The target is a DUF3630 family protein from Psychrosphaera.

Target sequence: MLIKRKTKLVAKFTYSLEKADETNITHISISPEPDWDDFSEFAAQFIGDIGAEVRADDYGMDRHQVDYELNGERYLLHYEHYSQSVWTEPQ

Starting antibody Fv, numbered sequentially along each chain: VH: EVQLVQSGAEVKKPGASVKVSCKASGYTSTRYSDHWVRQAPGQGLEWIGGILPVLGNTVYRRKFQGRVTMTADTSTSTVYMELSSLRSEDTAVYYCAREEDGEYFAVWGQGTLVTVSS VL: DVQVTQSPSSLSASVGDRVTITCRSSQSVLNSRGINYLSWYLHKPGKAPQLLIYEASNRASGVPDRFSGSGSGTDFTLTISSLQPEDFATYYCMQGKRTPLTFGQGTKVEIK

This is the structural model for those sequences.
């Protein structure tokens, strides 16, 4: 049997954006769900996908957010470890 | 500075439900999560679960899955924990606690005694 | 699940004594950035628990410097260098790295 060997490298994460009602909060649903250790990989993928620029990042105990700029506007990307939640909001 | 104030003590019969509230005063960012921890008589502290109020996302300890529901009302800065199908071993003091910038609980509510007796 | 075991379960001590409590986690609580998700709490009956130490070794705001924490990975120690009357309480460690969040079983410190 001939084995098909063409594998495409795909982005590690797939995700969708859902804007929360009456807020500027956008929930990001991610598969596979990132843990604390690989949230930075998701953040890099997401920032690259939307064409934004990182202004600061913080992944320590008080560093679980990314400050980014898109089209002259500043945003925060957040990670919450226990529920494995990710969201973004304007500054 | 944030303070957490809980609803008053409850006496319940087995099979009933209880809903405990935890109201925050003082402003915080959207990066906080609120957690529930209980202590039964003669026992240590036991984590029940937590909620991320900005999104309403929850995580529960497996033994409470299916019996516990946590909700948040961000307009009143209040989170709730409802525990159903109560048993005598659910008799405990229930605390809410807040995590904001790390993986520890800096702020705790005063506790709510829930007594389950026939 | 991460199991957390404290030792001893109880102890009797006098004012002025040095007290040492240990906490052992079944899995490392150290993250890839060198931060330990291990915290210590003091709990008295009728009161809310009080944070003493976060990230294994940092004293919380307002906590006297007689309290210190040390250790990394799986083995941690809380030390009270000179026990005071207000320090008679039950002490808990907690791992915060993975849900379910788990506490040690507690160490009751009683006056001699």
């Amino acid at each position: 049997m001939l084995i098909k060997r063409k594998t495409k490298l795909v982005a590690k994460f797939t995700y969708s954006l859902e804007k929360a009602d009456e807020t500027n909060i956008t929930h990001i649903s991610i598969s596979p769900e990132p843990d604390w250790d690989d949230f930075s990989e998701f953040a890099a993928q997401f920032i690259g996908d939307i064409g934004a620029e990182v202004r600061a990042d913080d992944y320590g105990m008080d560093r679980h957010q990314v400050d980014y700029e898109l089209n002259g506007e500043r945003y925060l990307l957040h990670y919450e470890h226990y529920s494995q939640s990710v969201w973004t909001e304007p500054q | 500075e944030v303070q957490l104030v809980q609803s008053g003590a409850e006496v319940k019969k087995p099979g009933a439900s209880v809903k405990v509230s935890c109201k925050a005063s003082g402003y915080t960012s959207t990066r906080y999560s609120d957690h529930w921890v209980r202590q039964a008589p003669g026992q240590g502290l036991e984590w029940i679960g937590g909620i991320l109020p900005v999104l309403g996302n929850t995580v529960y300890r497996r033994k409470f899955q299916g019996r516990v529901t946590m909700t948040a009302d961000t307009s009143t800065s209040t989170v709730y924990m409802e525990l159903s199908s109560l048993r005598s071993e659910d008799t405990a003091v229930y605390y809410c606690a807040r995590e904001e910038d790390g993986e520890y609980f800096a702020v705790w509510g005063q506790g709510t005694l829930v007594t389950v007796s026939s | 699940d991460v199991q957390v075991t404290q030792s001893p379960s109880s102890l009797s001590a006098s004012v002025g004594d040095r007290v040492t409590i240990t906490c052992r986690s079944s899995q490392s609580v150290l993250n890839s950035r060198g931060i330990n998700y291990l915290s210590w709490y003091l709990h008295k009956p009728g009161k809310a628990p009080q944070l003493l130490i976060y990230e294994a070794s940092n004293r919380a705001s307002g906590v006297p410097d007689r309290f210190s924490g040390s250790g990394s990975g799986t083995d941690f120690t809380l030390t009270i260098s000179s026990l005071q009357p207000e320090d008679f309480a039950t002490y808990y460690c907690m791992q915060g790295k993975r849900t379910p969040l788990t506490f040690g079983q507690g160490t009751k410190v009683e006056i001699k």

All structures and changes in binding described here are computed predictions, not measurements.

## Round 1

Problem: Heavy-chain Leu52, in CDR-H2, rests against target Glu80 and Trp87. Is L52I likely to harm binding?

Solution: Yes, it is likely very harmful, and Leu52 stays. The variant cannot be placed reliably on the target. Isoleucine branches closer to the backbone than leucine, which may fit poorly in this setting.

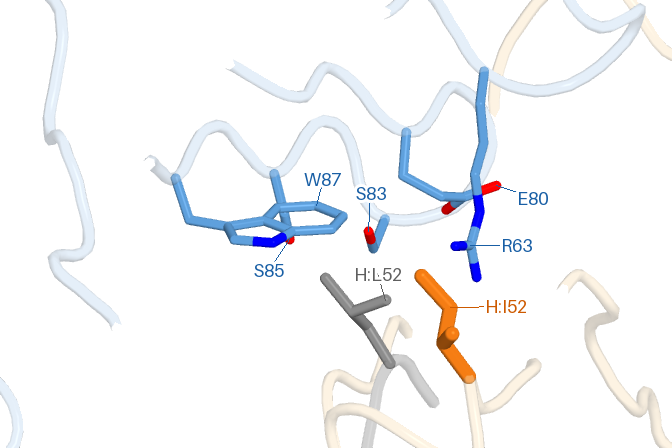
Heavy-chain L52I near target Glu80 and Trp87, with the old side chain gray, the new one orange and target residues blue. In every panel, a dashed line is a polar contact in that particular model; the text counts only contacts that most of the models share.

## Round 2

Problem: Light-chain Tyr37, in CDR-L1, lies against target Met61. What does Y37D do to predicted affinity?

Solution: It reduces it sharply, so Tyr37 stays. No dependable pose emerges. A short, charged aspartate is probably a poor partner for the nonpolar methionine.

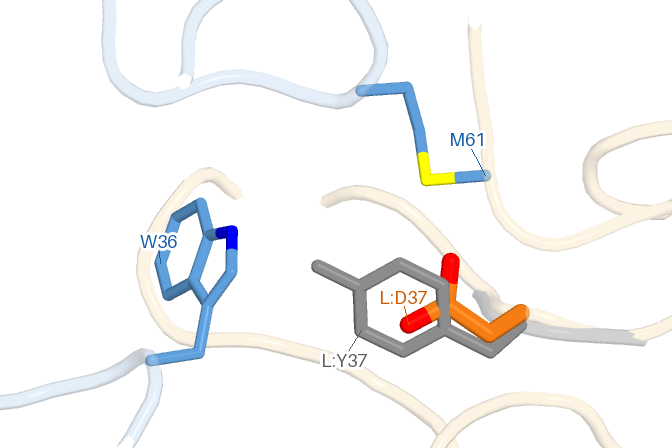
Light-chain Y37D, laid onto the earlier design's pose, with target Trp36 and Met61.

## Round 3

Problem: Heavy-chain Asp101, in CDR-H3, only grazes target Met61 and Asp62. Is D101P likely to hurt the interaction?

Solution: No, it should help, and it is carried forward. Pro101 meets target Arg63, while salt bridges form from heavy-chain Glu99 to target Arg63 and from heavy-chain Arg31 to target Glu89. Proline may steady the loop while removing a charge that is doing little beside target Asp62.

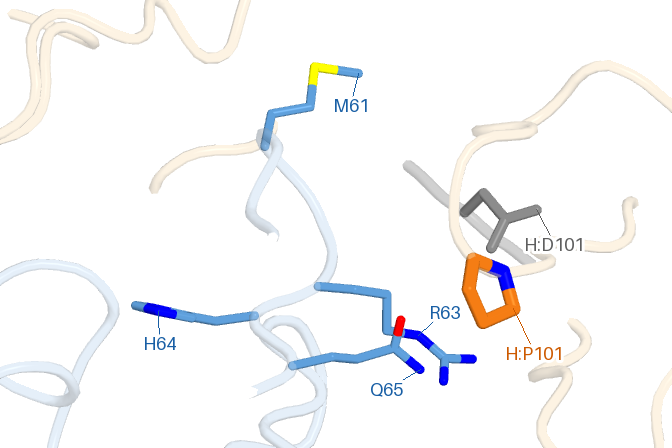
Heavy-chain D101P with target Met61, Arg63, His64 and Gln65.

## Round 4

Problem: Light-chain Ser39, in CDR-L1, just reaches target Met61. Is S39V a help, a hindrance or neither?

Solution: Neither, by prediction, and Ser39 stays. Valine makes fuller contact with the methionine, but heavy-chain Phe105 loses target Tyr82 as other contacts rearrange. The gains and losses may cancel.

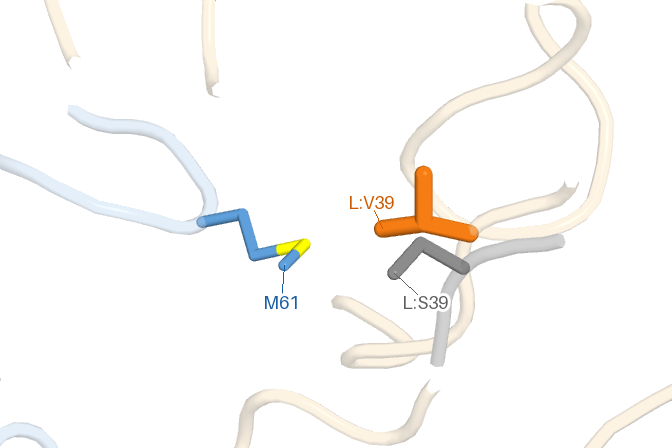
Light-chain S39V beside target Met61.

## Round 5

Problem: Heavy-chain Glu103, in CDR-H3, has no lasting target contact in the best design so far. Rate E103G: helps, hurts or neutral?

Solution: It hurts predicted binding and is not kept. Gly103 only brushes target Asp62 and Tyr82. The backbone of heavy-chain Gly102 gains a hydrogen bond to Asp62, but heavy-chain Arg31 loses target Trp87 and Glu89. In this loop, glycine's flexibility may cost more than it returns.

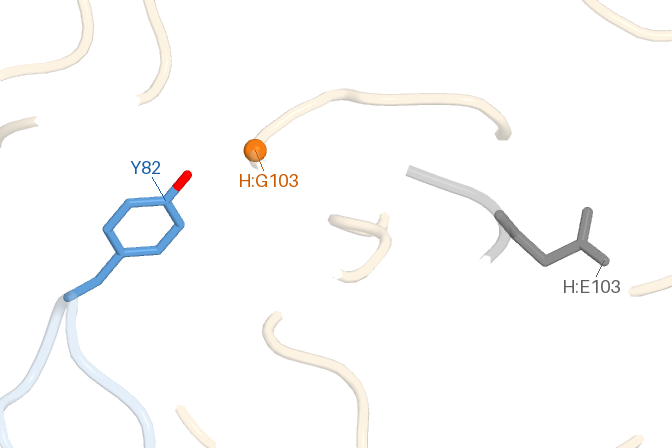
Heavy-chain E103G near target Tyr82, with the old binder laid onto the new pose.

## Round 6

Problem: With heavy-chain Pro101 in place, heavy-chain Leu52 still touches target Glu80 and Trp87. Does L52I retain, exceed or fall short of the binding of the best design so far?

Solution: It is predicted to fall far short and is dropped. Ile52 keeps both partners, but heavy-chain Arg31 and Val54 lose Trp87, and Arg31 loses its salt bridge to target Glu89. The altered shape may unsettle its neighbors.

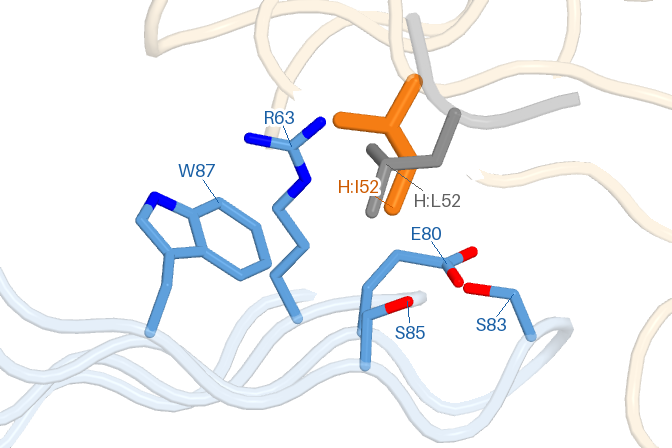
Heavy-chain L52I with target Arg63, Glu80 and Trp87.

## Round 7

Problem: Heavy-chain Leu52 contacts target Glu80 and Trp87. In CDR-L1, light-chain Arg33 hydrogen-bonds to target Ser40, forms a salt bridge with target Asp57 and leans on target Tyr59, while light-chain Asn36 skims target Met61. Is heavy-chain L52I with light-chain R33K/N36D likely to be harmful?

Solution: Yes, likely harmful, and none is kept. Ile52 holds its contacts, Lys33 retains only Tyr59, and Asp36 has no stable partner. Losing arginine's polar contacts may contribute, but this round cannot apportion the blame.

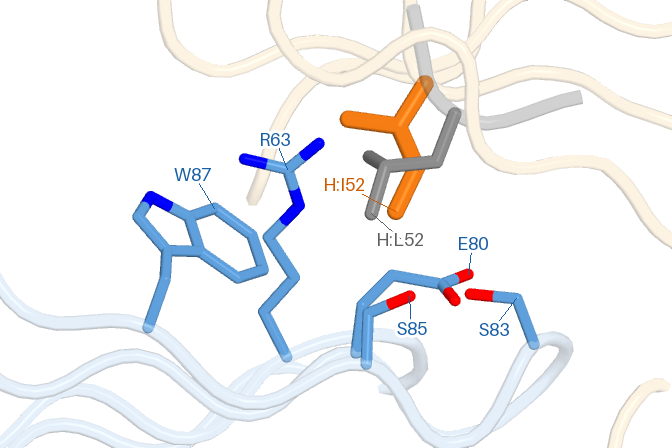
Heavy-chain L52I, one of this round's mutations, with target Glu80 and Trp87.

## Round 8

Problem: Light-chain Asn36 makes only glancing contact with target Met61. What does N36D alone do to affinity?

Solution: It is expected to reduce it, so Asn36 stays. Asp36 makes no lasting contact, and the other contacts offer no explanation. Extra negative charge may be unwelcome near this acidic stretch of the target.

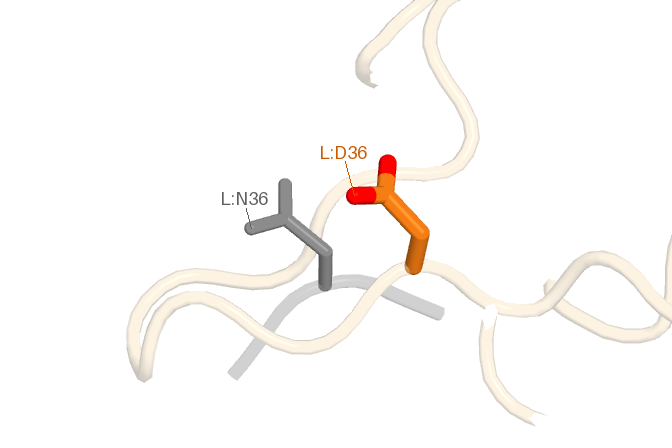
Light-chain N36D, with no target residue close enough to be drawn.

## Round 9

Problem: Heavy-chain Phe105, in CDR-H3, sits against target Tyr82. Is F105Y likely to hurt the interaction?

Solution: No, it should help, and it joins D101P in the best design so far. Tyr105 itself has no steady partner on the target. Heavy-chain Tyr32 now engages target Arg63, which heavy-chain Arg31, Glu99 and Pro101 release, and heavy-chain Ser33 hydrogen-bonds to target Glu80. The added hydroxyl seems to act indirectly, perhaps by repositioning the loops.

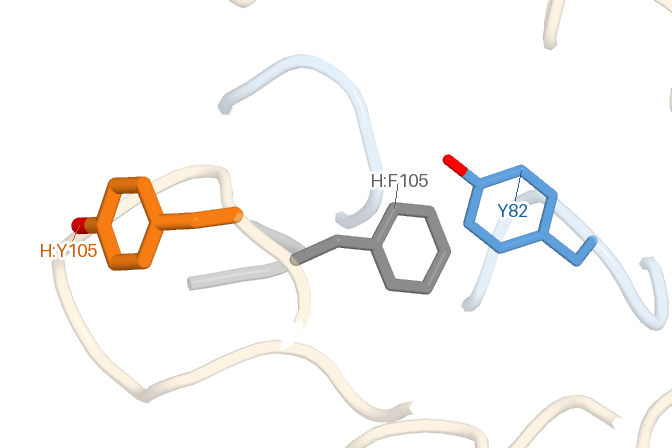
Heavy-chain F105Y with target Tyr82.

## Round 10

Problem: Heavy-chain Arg31, in CDR-H1, touches target Trp87 and pairs with target Glu89. Heavy-chain Leu52 meets target Glu80 and Trp87, and light-chain Arg33 lies against target Trp36 and Tyr59. Is heavy-chain R31Y/L52I with light-chain R33D a help, a hindrance or neither?

Solution: A large predicted hindrance, so all are dropped. Tyr31 reaches target Leu76 and His78, and its backbone bonds to target Arg63, but the salt bridge is gone. Ile52 keeps its partners, while Asp33 only skims the target. Removing two positive charges against an acidic surface may add to any cost of L52I.

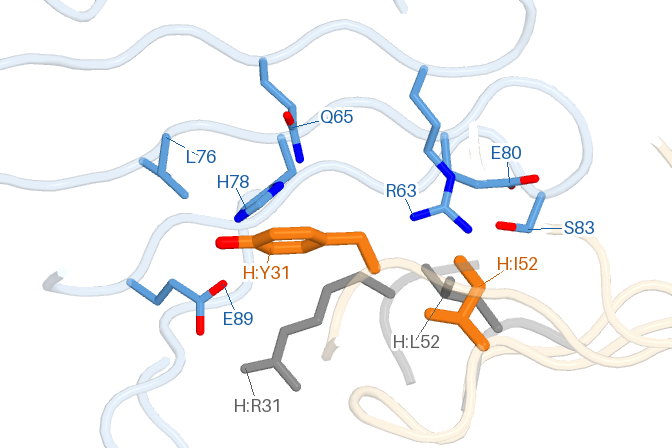
Heavy-chain R31Y/L52I with target Arg63, Leu76, His78, Glu80 and Glu89.

## Round 11

Problem: With heavy-chain Tyr105 present, heavy-chain Leu52 still rests on target Glu80 and Trp87. Rate L52I alone: helps, hurts or neutral?

Solution: It hurts modelled binding, and Leu52 stays. Ile52 touches the same residues, but heavy-chain Arg31 loses Trp87 and heavy-chain Tyr32 loses target Arg63. Again, the cost seems to fall on surrounding contacts.

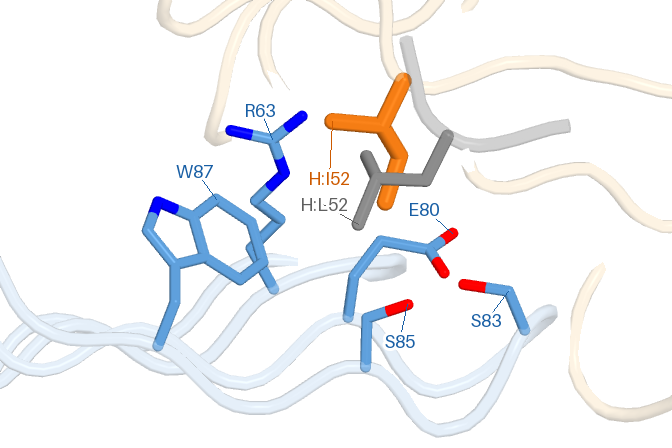
Heavy-chain L52I among target Arg63, Glu80, Ser85 and Trp87.

## Round 12

Problem: Heavy-chain Glu99, in CDR-H3, touches target Asp62, bringing like charges together. Does E99L retain, exceed or fall short of the binding of the best design so far?

Solution: It is predicted to retain it, and Glu99 stays. Leu99 still touches Asp62. Any relief of repulsion may be offset by setting a nonpolar group against a charge, or by heavy-chain Tyr32 losing target Arg63.

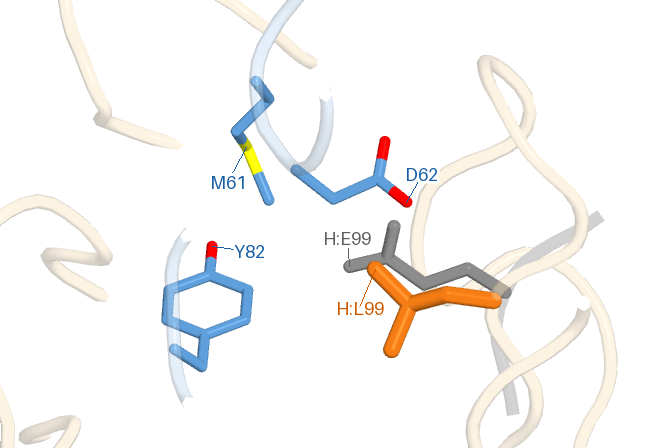
Heavy-chain E99L with target Met61, Asp62 and Tyr82.

## Round 13

Problem: Heavy-chain Val54, in CDR-H2, nestles against target Ile25 and Trp87. Is V54W likely to harm binding?

Solution: Yes, likely very harmful, so Val54 stays. Trp54 keeps Trp87 but loses Ile25, and heavy-chain Arg31 and Tyr32 also give up contacts. The indole ring is probably too bulky for this hydrophobic patch.

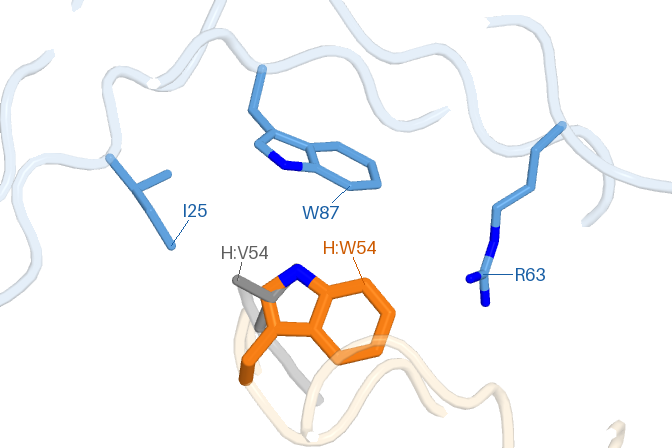
Heavy-chain V54W with target Ile25, Arg63 and Trp87.

## Round 14

Problem: Heavy-chain Arg31 engages target Trp87 and Glu89, and heavy-chain Leu52 touches target Glu80 and Trp87. Light-chain Ser32, in CDR-L1, hydrogen-bonds to target Asp37 through backbone and side chain. What does heavy-chain R31L/L52M with light-chain S32W do to affinity?

Solution: It greatly reduces predicted affinity, and none is kept. With no trustworthy pose, new contacts cannot be assigned. Losing the salt bridge and replacing a small hydrogen-bonding residue with a large ring are plausible causes, though neither is isolated.

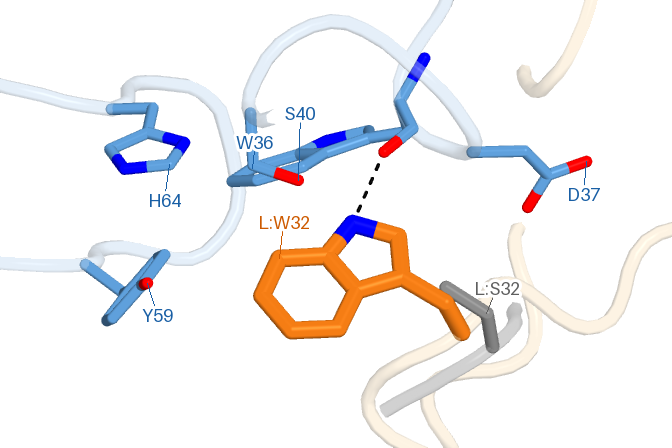
Light-chain S32W with target Trp36, Asp37 and Tyr59.

## Round 15

Problem: Light-chain Tyr37 now touches target Met61 and His81 and hydrogen-bonds to the Met61 backbone. Is Y37V likely to hurt the interaction?

Solution: No, the predicted interaction stays about the same, and Tyr37 remains. Valine loses the hydrogen bond and His81 but still lies against Met61. Alongside Y37D, this suggests that nonpolar contact with the methionine matters more than the ring or its hydroxyl.

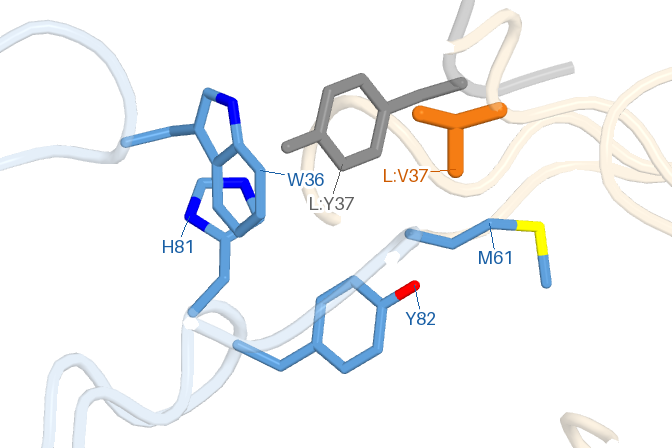
Light-chain Y37V with target Trp36, Met61, His81 and Tyr82.

## Round 16

Problem: Heavy-chain Leu52 contacts target Glu80 and Trp87, while heavy-chain Pro101 and Glu103 have no steady target partners. Is L52I/P101D/E103G a help, a hindrance or neither?

Solution: A predicted help, and all three are carried forward. The pose shifts, with Ile52 keeping the same partners. Asp101 hydrogen-bonds to the backbone of target Met61, Asp62 and Arg63, and the Gly103 backbone bonds to Asp62. Heavy-chain Arg31 trades its salt bridge with target Glu89 for one with target Asp58.

Separately, L52I and E103G are unfavorable in earlier designs, and P101D undoes an earlier gain, so their effects appear to depend on context. Glycine may let the loop bring aspartate onto the target backbone, but no single mutation can be credited.

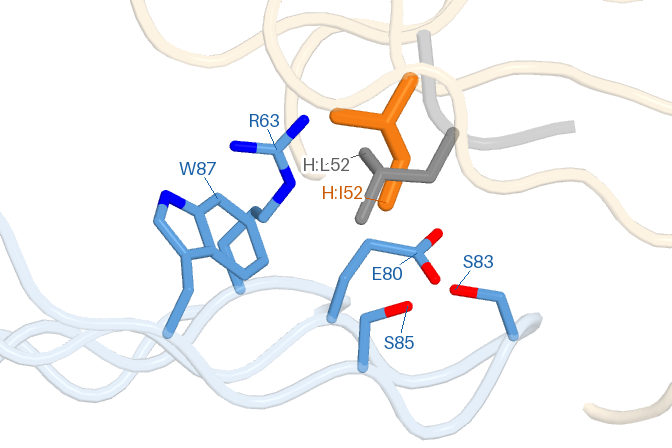
Heavy-chain L52I, one of this round's mutations, with target Arg63, Glu80 and Trp87.

## Round 17

Problem: Heavy-chain Asp101 lies along target Gly60 to Arg63 and bonds to that backbone, close to the like charge of target Asp62. Rate D101R: helps, hurts or neutral?

Solution: It hurts predicted binding, and Asp101 stays. Arg101 gains a salt bridge to target Asp58, but the backbone network shrinks to a main-chain bond with target Met61, and heavy-chain Gly103 loses Asp62. Aspartate's ability to accept backbone hydrogen bonds seems to outweigh a better charge match.

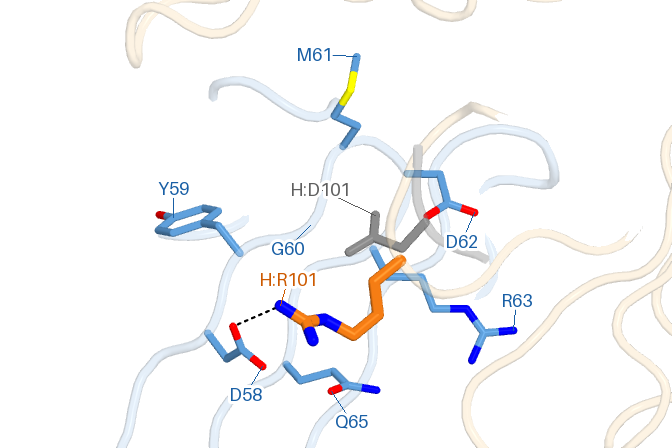
Heavy-chain D101R with target Asp58, Met61, Asp62 and Arg63.

## Round 18

Problem: Heavy-chain Asp101 still bonds to the backbone of target Met61, Asp62 and Arg63. Does D101L retain, exceed or fall short of the binding of the best design so far?

Solution: It is predicted to fall far short and is dropped. Leu101 touches target Gly60 and Arg63 but makes none of those hydrogen bonds, and heavy-chain Gly103 again loses Asp62. Leucine resembles aspartate in shape, so the missing polar group is the likely cause, with no salt bridge to compensate.

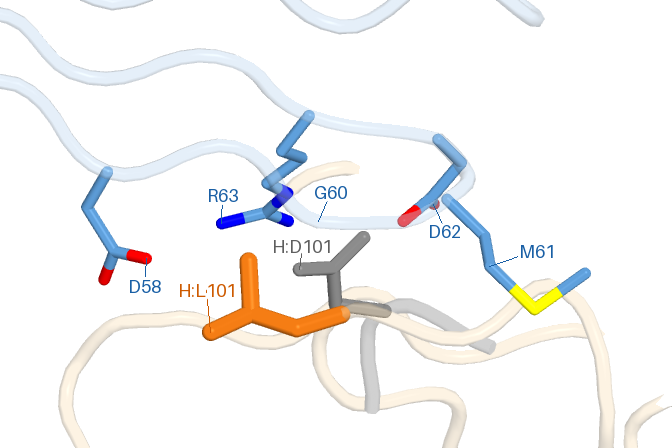
Heavy-chain D101L with target Gly60, Met61, Asp62 and Arg63.

## What the predictions favor

The overall best design comes from round 16. It differs from the start by heavy-chain L52I/E103G/F105Y, has a confidently modelled interface and is predicted to bind far better.

Final sequence: VH: EVQLVQSGAEVKKPGASVKVSCKASGYTSTRYSDHWVRQAPGQGLEWIGGIIPVLGNTVYRRKFQGRVTMTADTSTSTVYMELSSLRSEDTAVYYCAREEDGGYYAVWGQGTLVTVSS VL: DVQVTQSPSSLSASVGDRVTITCRSSQSVLNSRGINYLSWYLHKPGKAPQLLIYEASNRASGVPDRFSGSGSGTDFTLTISSLQPEDFATYYCMQGKRTPLTFGQGTKVEIK

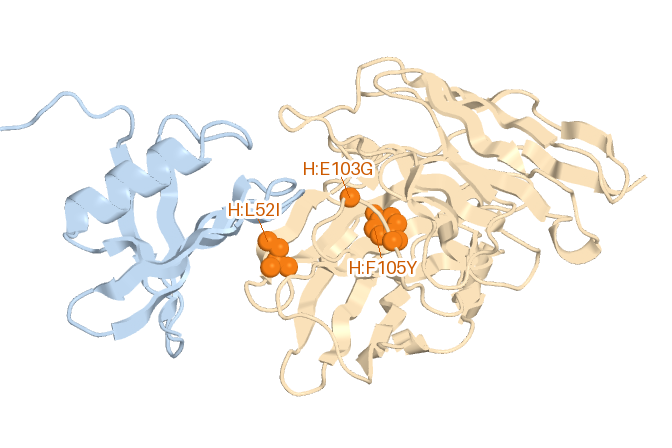
The whole final complex, with the target pale blue, the binder pale orange and the side chains that differ from the start as orange spheres.

The predictions favor a CDR-H3 that hydrogen-bonds to the target loop from Gly60 to Arg63. Heavy-chain Asp101 supplies a short acceptor for the target backbone, while Gly102 and Gly103 offer their own backbones to target Asp62. This arrangement appears with heavy-chain Ile52 and Tyr105 present. Tyrosine at 105 helps as a single change, whereas L52I and E103G are favored only in the combination with P101D. Nearby, heavy-chain Arg31 provides a positive charge for target Asp58, and heavy-chain Tyr32 and Ser33 bond to target Arg63.

Around this polar center, the predictions favor well-fitted nonpolar contacts. Light-chain Ile35 and Tyr37 cover target Met61, with valine tolerated at 37. Aliphatic side chains at heavy-chain 52 and 55 meet target Trp87, and heavy-chain His35 and Val59 join light-chain Thr99 and Leu101 around target Tyr82.

They disfavor aspartate at light-chain 36 or 37, tryptophan at heavy-chain 54, and arginine or leucine at heavy-chain 101 in the final loop. They also lean toward keeping heavy-chain Arg31 and light-chain Ser32 and Arg33, although these are changed only alongside other mutations.